The target was the carbamoyl-phosphate synthase small chain, a CPSase domain protein from Gleimia.

Target sequence: MTNTDALLVFSNGTILRGLSWGARGVTTGSVVVDHSISGYEDALRDNANTSKIVLATSPHIGNVGARGDKPYLAAGFIVRDPAQIVSNWTAEGALEPQLEAHKVVGICGIDTRAVVRLLNANPGMKAGIFSGIALPETVRNLDRNTEIPQSIQTELVNRVVESEQN

Starting nanobody, numbered sequentially along the chain: QVQLQESGGGLVQAGGSLRLSCAASGRTSDIRAMAWFRQTPGKEREFVAAIFPGLGTTLYADSVKGRLTISRGNAKNTVSLQMNVLKPDDTAVYYCAAKAATETGSKSYWGQGTQVTVSS

Modelled complex:
């Protein structure tokens, strides 16, 4: 069993693989794209983004200087750059612990430009992040090049589709 | 909870090659990334290369692109660093590192290091 993998699942059936980051678990909802260079924490804290999934396009995702009295209201967080993990290897950044403390389910290693194009082509589309132990056991044990069984893909997509009805 | 053991270091002449290996043991299912760093006396550790097994992605420092290659080893939870066209400036202690997921985020683990010496 591994808690290092995550899936980004869209209601149109697209499934992207990434690494688990932040809180483990499941969140589904609308995706909000944040293009700011350094404002991603403001996006996570914005009342307008409550229970939404924030996608950050900025390469400067890292250290959180925030105090514990300002909660993150977003439910999910999508970022591209696994290099952030490498560049901060010896530093204990505060961002991931804060994401976990506020139940922000994250995923990294995502081609965020491709996701932006996908969202633009499919207005109103919902997404889900399925992270770590929240993944079906068969997916957690798959080699990264092995196709996810169609029944599992359908299950995951249906869970995202059901969130559209709420 | 992760232990790392490097091997393959040694003395080599400039222009030569070495292959470093790092084996991970313990709670290896939580490893998100493995990397090589290097350090010369009096300097901070320098990033060399990383691999993200779940993504298949590799990253390299600019100073080593085209000469050093990180890859998965033959054994489970093993990574290798193939080092070609070695220069005296590559002389350093090479450390294997792993970044593993934890309940609160992530934690770094380090090997004991292996010496690489490149003579002119």
């Amino acid at each position: 069993m591994t808690n290092t993998d995550a899936l980004l699942v869209f209601s149109n059936g697209t499934i992207l693989r990434g690494l688990s980051w932040g809180a483990r678990g499941v969140t589904t909802g609308s995706v909000v794209v944040d293009h700011s260079i350094s404002g991603y924490e403001d996006a996570l804290r914005d009342n307008a983004n409550t229970s939404k999934i924030v996608l950050a396009t900025s390469p400067h995702i890292g250290n959180v200087g925030a105090r514990g009295d300002k909660p993150y209201l977003a439910a999910g967080f999508i970022v591209r750059d696994p290099a952030q993990i490498v560049s901060n290897w010896t530093a204990e950044g505060a961002l991931e612990p804060q994401l976990e403390a506020h139940k922000v389910v994250g995923i990294c290693g995502i081609d965020t430009r491709a996701v932006v194009r996908l969202l633009n082509a499919n207005p109103g589309m919902k997404a889900g992040i399925f992270s770590g132990i929240a993944l079906p056991e068969t997916v957690r044990n798959l080699d990264r090049n092995t196709e996810i069984p169609q029944s599992i893909q359908t299950e995951l997509v249906n869970r995202v589709v059901e969130s559209e009805q709420n | 909870q992760v232990q790392l053991q490097e091997s393959g270091g040694g003395l080599v002449q400039a222009g030569g090659s070495l292959r470093l290996s790092c084996a991970a043991s313990g709670r290896t299912s939580d490893i998100r990334a493995m990397a090589w760093f290097r350090q010369t006396p009096g300097k901070e550790r320098e990033f060399v290369a990383a691999i993200f097994p779940g993504l298949g992605t590799t990253l390299y420092a600019d100073s080593v692109k085209g000469r050093l290659t990180i890859s998965r080893g033959n054994a489970k939870n093993t990574v290798s660093l193939q080092m070609n066209v070695l220069k005296p400036d590559d002389t350093a202690v090479y450390y294997c590192a792993a970044k593993a997921a934890t309940e609160t985020g992530s934690k770094s683990y380090w090997g004991q290091g292996t010496q690489v010496t490149v003579s002119s």

All structures and effects on binding described here were inferred by computation, not observed in experiments.

The first design carried G105S in CDR3 and was predicted to be deleterious. Gly105 had only grazed the target's Arg24 and Glu100, and the serine variant could not be placed reliably. The loop may have relied on glycine's flexibility, but the contacts gave no clear reason. The starting nanobody remained the running best.

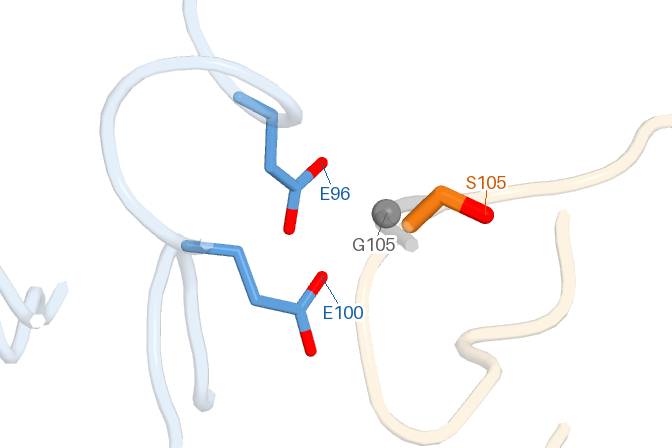
G105S laid onto the earlier pose, with the old residue in gray, the new side chain in orange and target Glu96 and Glu100 in blue. Throughout, dashed lines are the polar contacts of just the one model drawn; a bond that most other predictions lack is treated as absent in the text.

The CDR3 mutations T102R, T104D and S106F were together predicted to stabilize the complex. Ser106 had scarcely reached target Glu96, whereas Phe106 lay against target Ser20 and Arg24 and made a backbone hydrogen bond to Glu100. Arg102 bonded to target Arg24 through its backbone, while Asp104 stayed peripheral. The binder's Leu55 also gained contact with target Gly109, and its Arg32 no longer sat close to the like charge of Arg24. An aromatic ring suits the flat face of an arginine, though no single mutation could be credited. This design became the running best.

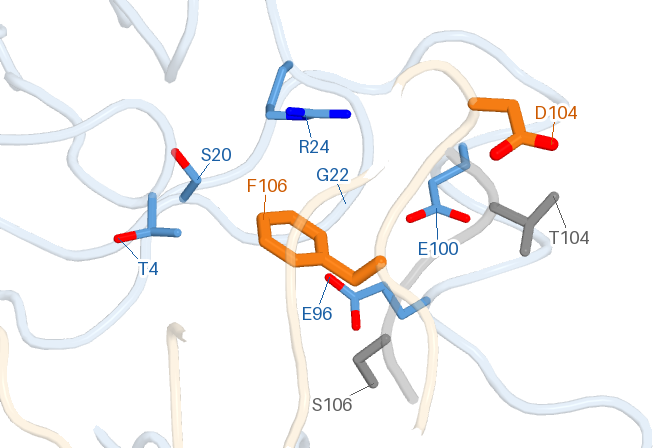
S106F and T104D with target Thr4, Ser20, Gly22, Arg24, Glu96 and Glu100.

Combining A33G in CDR1 with R102T and S108I in CDR3 was predicted to be very harmful. The binder's Ala33 had rested against target Trp89, Ser108 had hydrogen-bonded to the same residue, and Arg102 had bonded to target Arg24. No dependable pose emerged, but losing both a methyl group and a hydroxyl beside the tryptophan plausibly contributed.

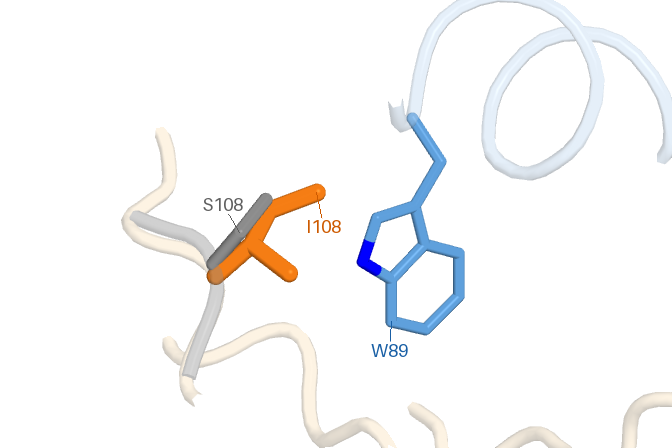
S108I laid onto the earlier pose beside target Trp89.

D30Q in CDR1 and A101T in CDR3 were jointly predicted to destabilize the complex severely. Both original residues lay at the rim of the interface, near target Asn3 and Thr4, with Ala101 also near target Arg24. Larger side chains might have crowded this edge, but such light contacts and an uncertain new pose left the loss unexplained.

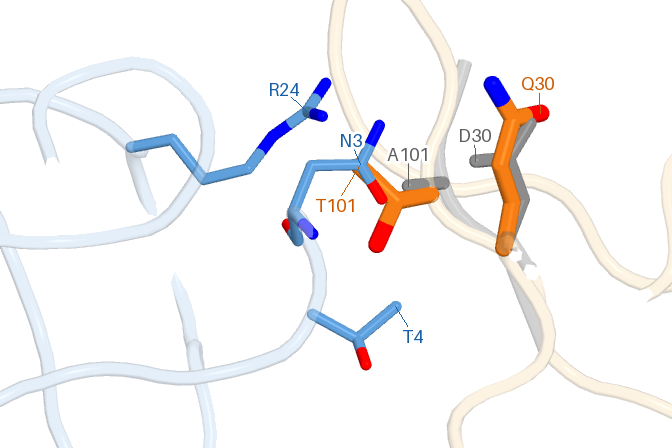
A101T and D30Q laid onto the earlier pose, with target Asn3, Thr4 and Arg24.

On its own, F106V was predicted to be strongly deleterious. The phenylalanine had covered target Ser20 and Arg24, and the valine variant found no convincing placement. A short, branched side chain probably could not span that surface, suggesting that hydrophobicity alone was insufficient here.

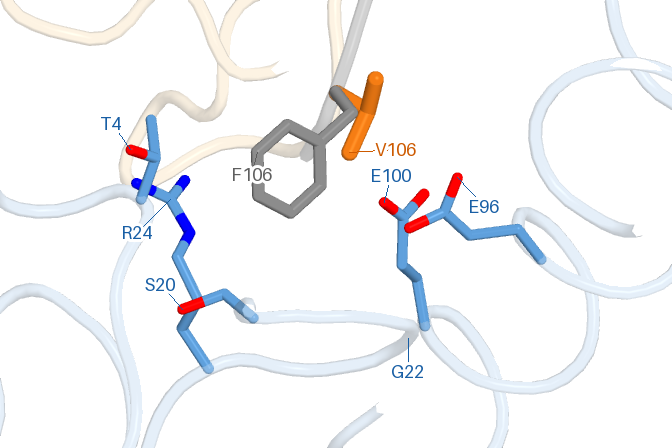
F106V laid onto the earlier pose, with target residues including Ser20, Arg24 and Glu100.

The next design introduced A97S at the base of CDR3, a mutation predicted to be beneficial. Ala97 had packed against target Trp89; serine kept that contact and added a hydrogen bond to it. The hydroxyl appeared to supply a polar partner with little extra bulk, and the mutation was carried forward.

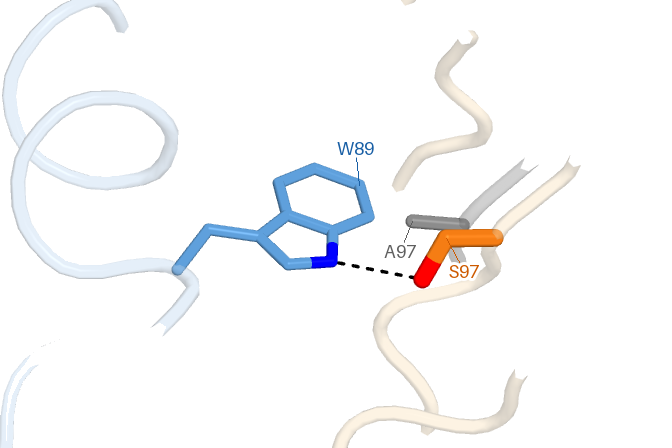
A97S beside target Trp89.

Pairing A98M with G105S in CDR3 was predicted to be helpful. Met98, like the alanine before it, only brushed target Trp89. The binder's Ser105 and Glu103 both gained backbone hydrogen bonds to target Arg24, while its Asp30 lost a hydrogen bond to target Asn3. The loop seemed better arranged around the arginine. Because G105S alone had been unfavorable in the starting nanobody, either its effect depended on the surrounding mutations or Met98 supplied the gain. This design became the running best.

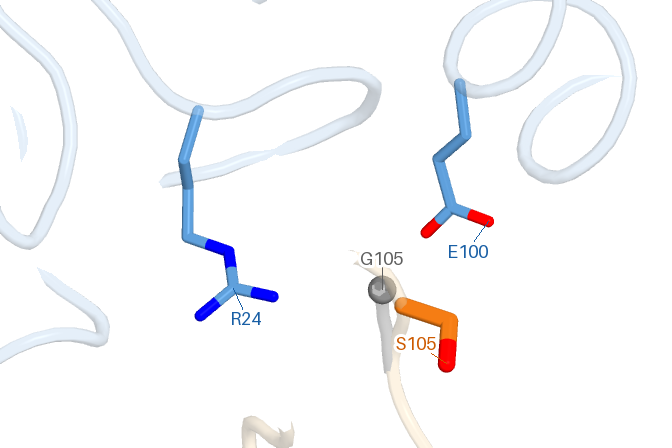
G105S with target Arg24 and Glu100.

A design bearing R32Y and M34Y in CDR1, along with F106Q, was predicted to destabilize the complex greatly. Arg32 had formed a salt bridge with target Glu96, hydrogen-bonded to the backbone of Ser20, and lain against Thr4, Leu19 and Ile85. Tyrosine retained only the Thr4 and Leu19 contacts. In the binder, position 34 stayed marginal, Gln106 made no lasting contact, and the CDR3 backbone let go of target Arg24. A new backbone hydrogen bond from binder Gly54 to target Arg144 apparently could not compensate.

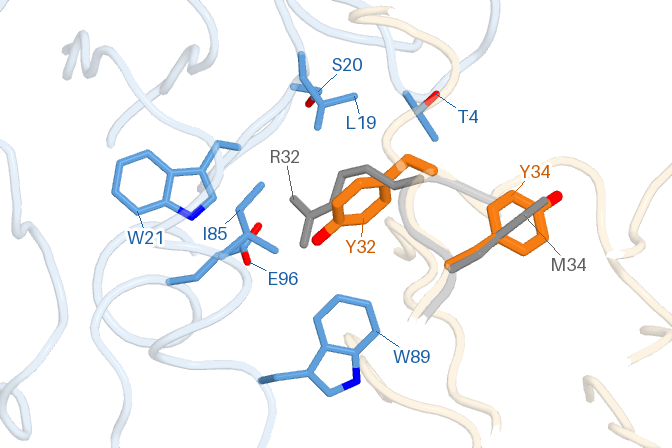
R32Y and M34Y with target residues including Thr4, Leu19, Ser20, Trp89 and Glu96.

The CDR1 pair S29G and A33P was predicted to be highly deleterious. Ser29 had merely skimmed target Thr2, while Ala33 had sat against target Trp89. The variant had no trustworthy pose. Glycine loosens a backbone and proline restricts it, so either could have reshaped the loop around the binder's Arg32.

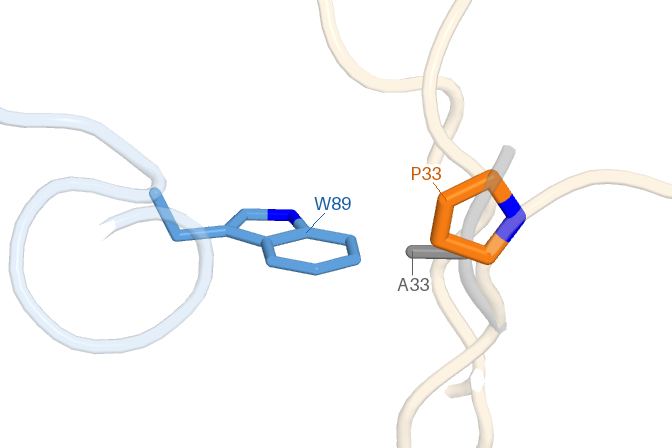
A33P laid onto the earlier pose beside target Trp89.

Made together, R32L, M98A and F106H were predicted to be very harmful. Leu32 kept only the contact with target Thr4, Ala98 remained marginal, and Glu103 lost its bond to target Arg24. His106 did form hydrogen bonds with target Ser20, Arg24, Glu96 and Glu100, and the binder gained packing against target Thr90 and Thr4. The loss of the salt bridge and reach of Arg32 may have outweighed these additions, although its effect was not isolated.

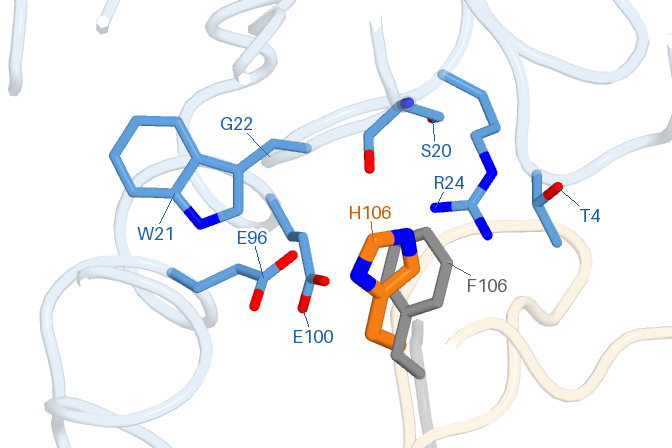
F106H with target residues including Ser20, Arg24, Glu96 and Glu100.

R32F with F106Y was predicted to be severely deleterious. The new contacts could not be assigned with confidence. Phenylalanine at position 32 had no means of reproducing the arginine's polar bonds to target Glu96 and Ser20, a likely cost, while the effect of an added hydroxyl on the ring facing target Arg24 remained unknown.

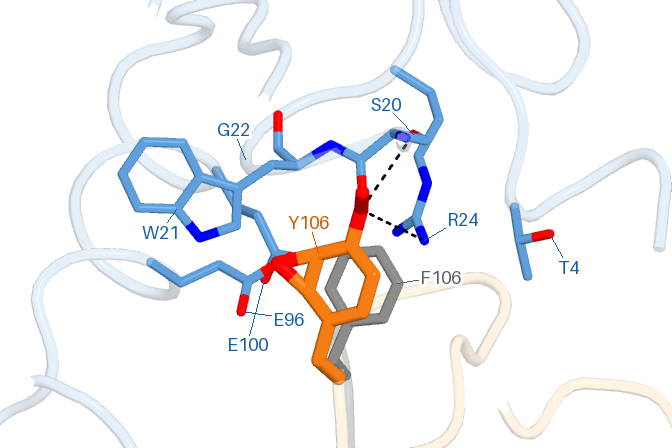
F106Y with target residues including Ser20, Arg24, Glu96 and Glu100.

L55F in CDR2 and A101D in CDR3 were predicted to destabilize the complex sharply. Leu55 had fitted against target Gly18, Leu19, Pro82 and Gly109, whereas Ala101 had only skirted target Asn3, Thr4 and Arg24. No reliable pose was found. The ring may have been too bulky for that patch, or position 101 may have needed to stay small.

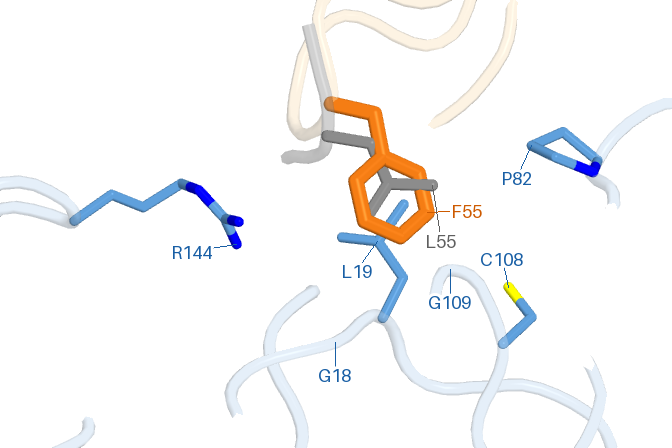
L55F with target Gly18, Leu19, Pro82, Cys108, Gly109 and Arg144.

The single CDR3 mutation E103I was predicted to be harmful. Isoleucine preserved the backbone hydrogen bond to target Arg24, so the contacts did not explain the result. Glutamate may have offered a favorable charge near the arginine, or better suited a position open to water.

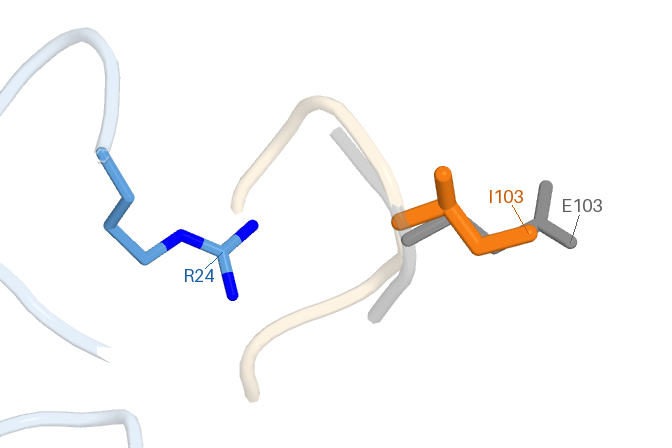
E103I beside target Arg24.

In CDR2, F52Y was predicted to be strongly deleterious. Phe52 had nestled against target Leu19, Pro82 and Ile85. Tyrosine hydrogen-bonded to the backbone of Pro82 but exchanged Ile85 for Val86, and the binder's Leu55 lost contact with Pro82. Accommodating the hydroxyl seemingly disturbed nonpolar packing that was worth more than the new bond.

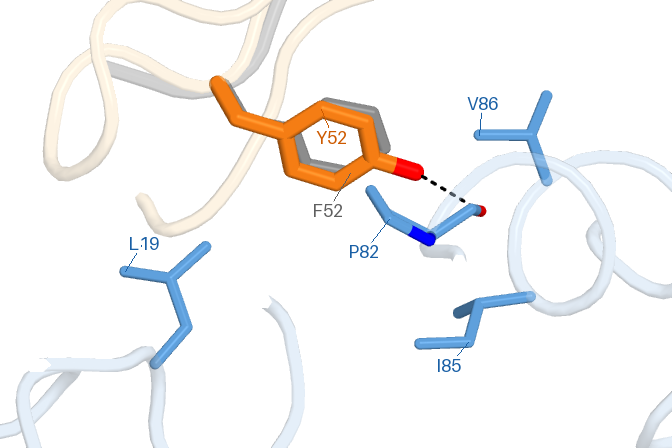
F52Y with target Leu19, Pro82, Ile85 and Val86.

S29I in CDR1 was predicted to be very harmful. Ser29 had made only glancing contact with target Thr2, and the variant's placement was uncertain. The contacts could not account for so large an effect, though a bulky nonpolar residue might have altered the loop's shape.

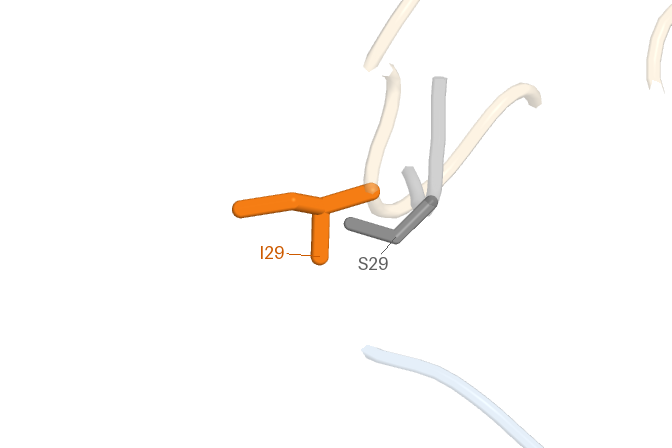
S29I laid onto the earlier pose, with no target residue near enough to be drawn.

The best design overall carried A97S, A98M, T102R, T104D, G105S and S106F. Its interface was modelled with confidence, and these mutations together were predicted to stabilize the complex greatly relative to the start.

Final sequence: QVQLQESGGGLVQAGGSLRLSCAASGRTSDIRAMAWFRQTPGKEREFVAAIFPGLGTTLYADSVKGRLTISRGNAKNTVSLQMNVLKPDDTAVYYCSMKAAREDSFKSYWGQGTQVTVSS

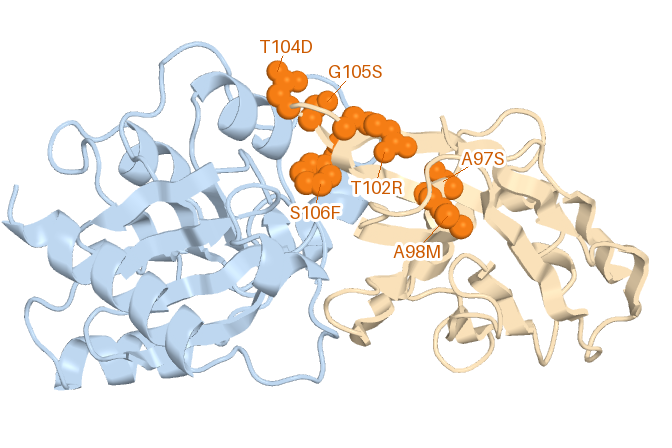
The whole final complex, with the target in pale blue, the binder in pale orange and the side chains that differ from the start as orange spheres.

Taken together, the predictions favored a binder that enclosed target Trp89 with small residues at positions 33 and 35, the aromatic Phe37 and Trp110, the long chain of Lys99, and hydrogen-bonding serines at 97 and 108. The nonpolar target surface formed by Leu19, Pro82, Ala83, Ile85 and Val86 was matched by the binder's Phe47, Phe52, Leu55 and Leu59. Arginine at position 32 provided both packing and a charge complementary to target Glu96. Around target Arg24, the favored arrangement was phenylalanine at 106 and backbone hydrogen bonds from 102, 103 and 105, with glutamate preferred to isoleucine at 103.

The predictions argued directly against valine at 106, tyrosine at 52 and isoleucine at 29. Less directly, because the mutations came in combinations, they discouraged replacing Arg32 or Ala33 and enlarging the residues at 55, 101 or 108. Added hydrogen bonds were favored only where the existing packing and salt bridge survived.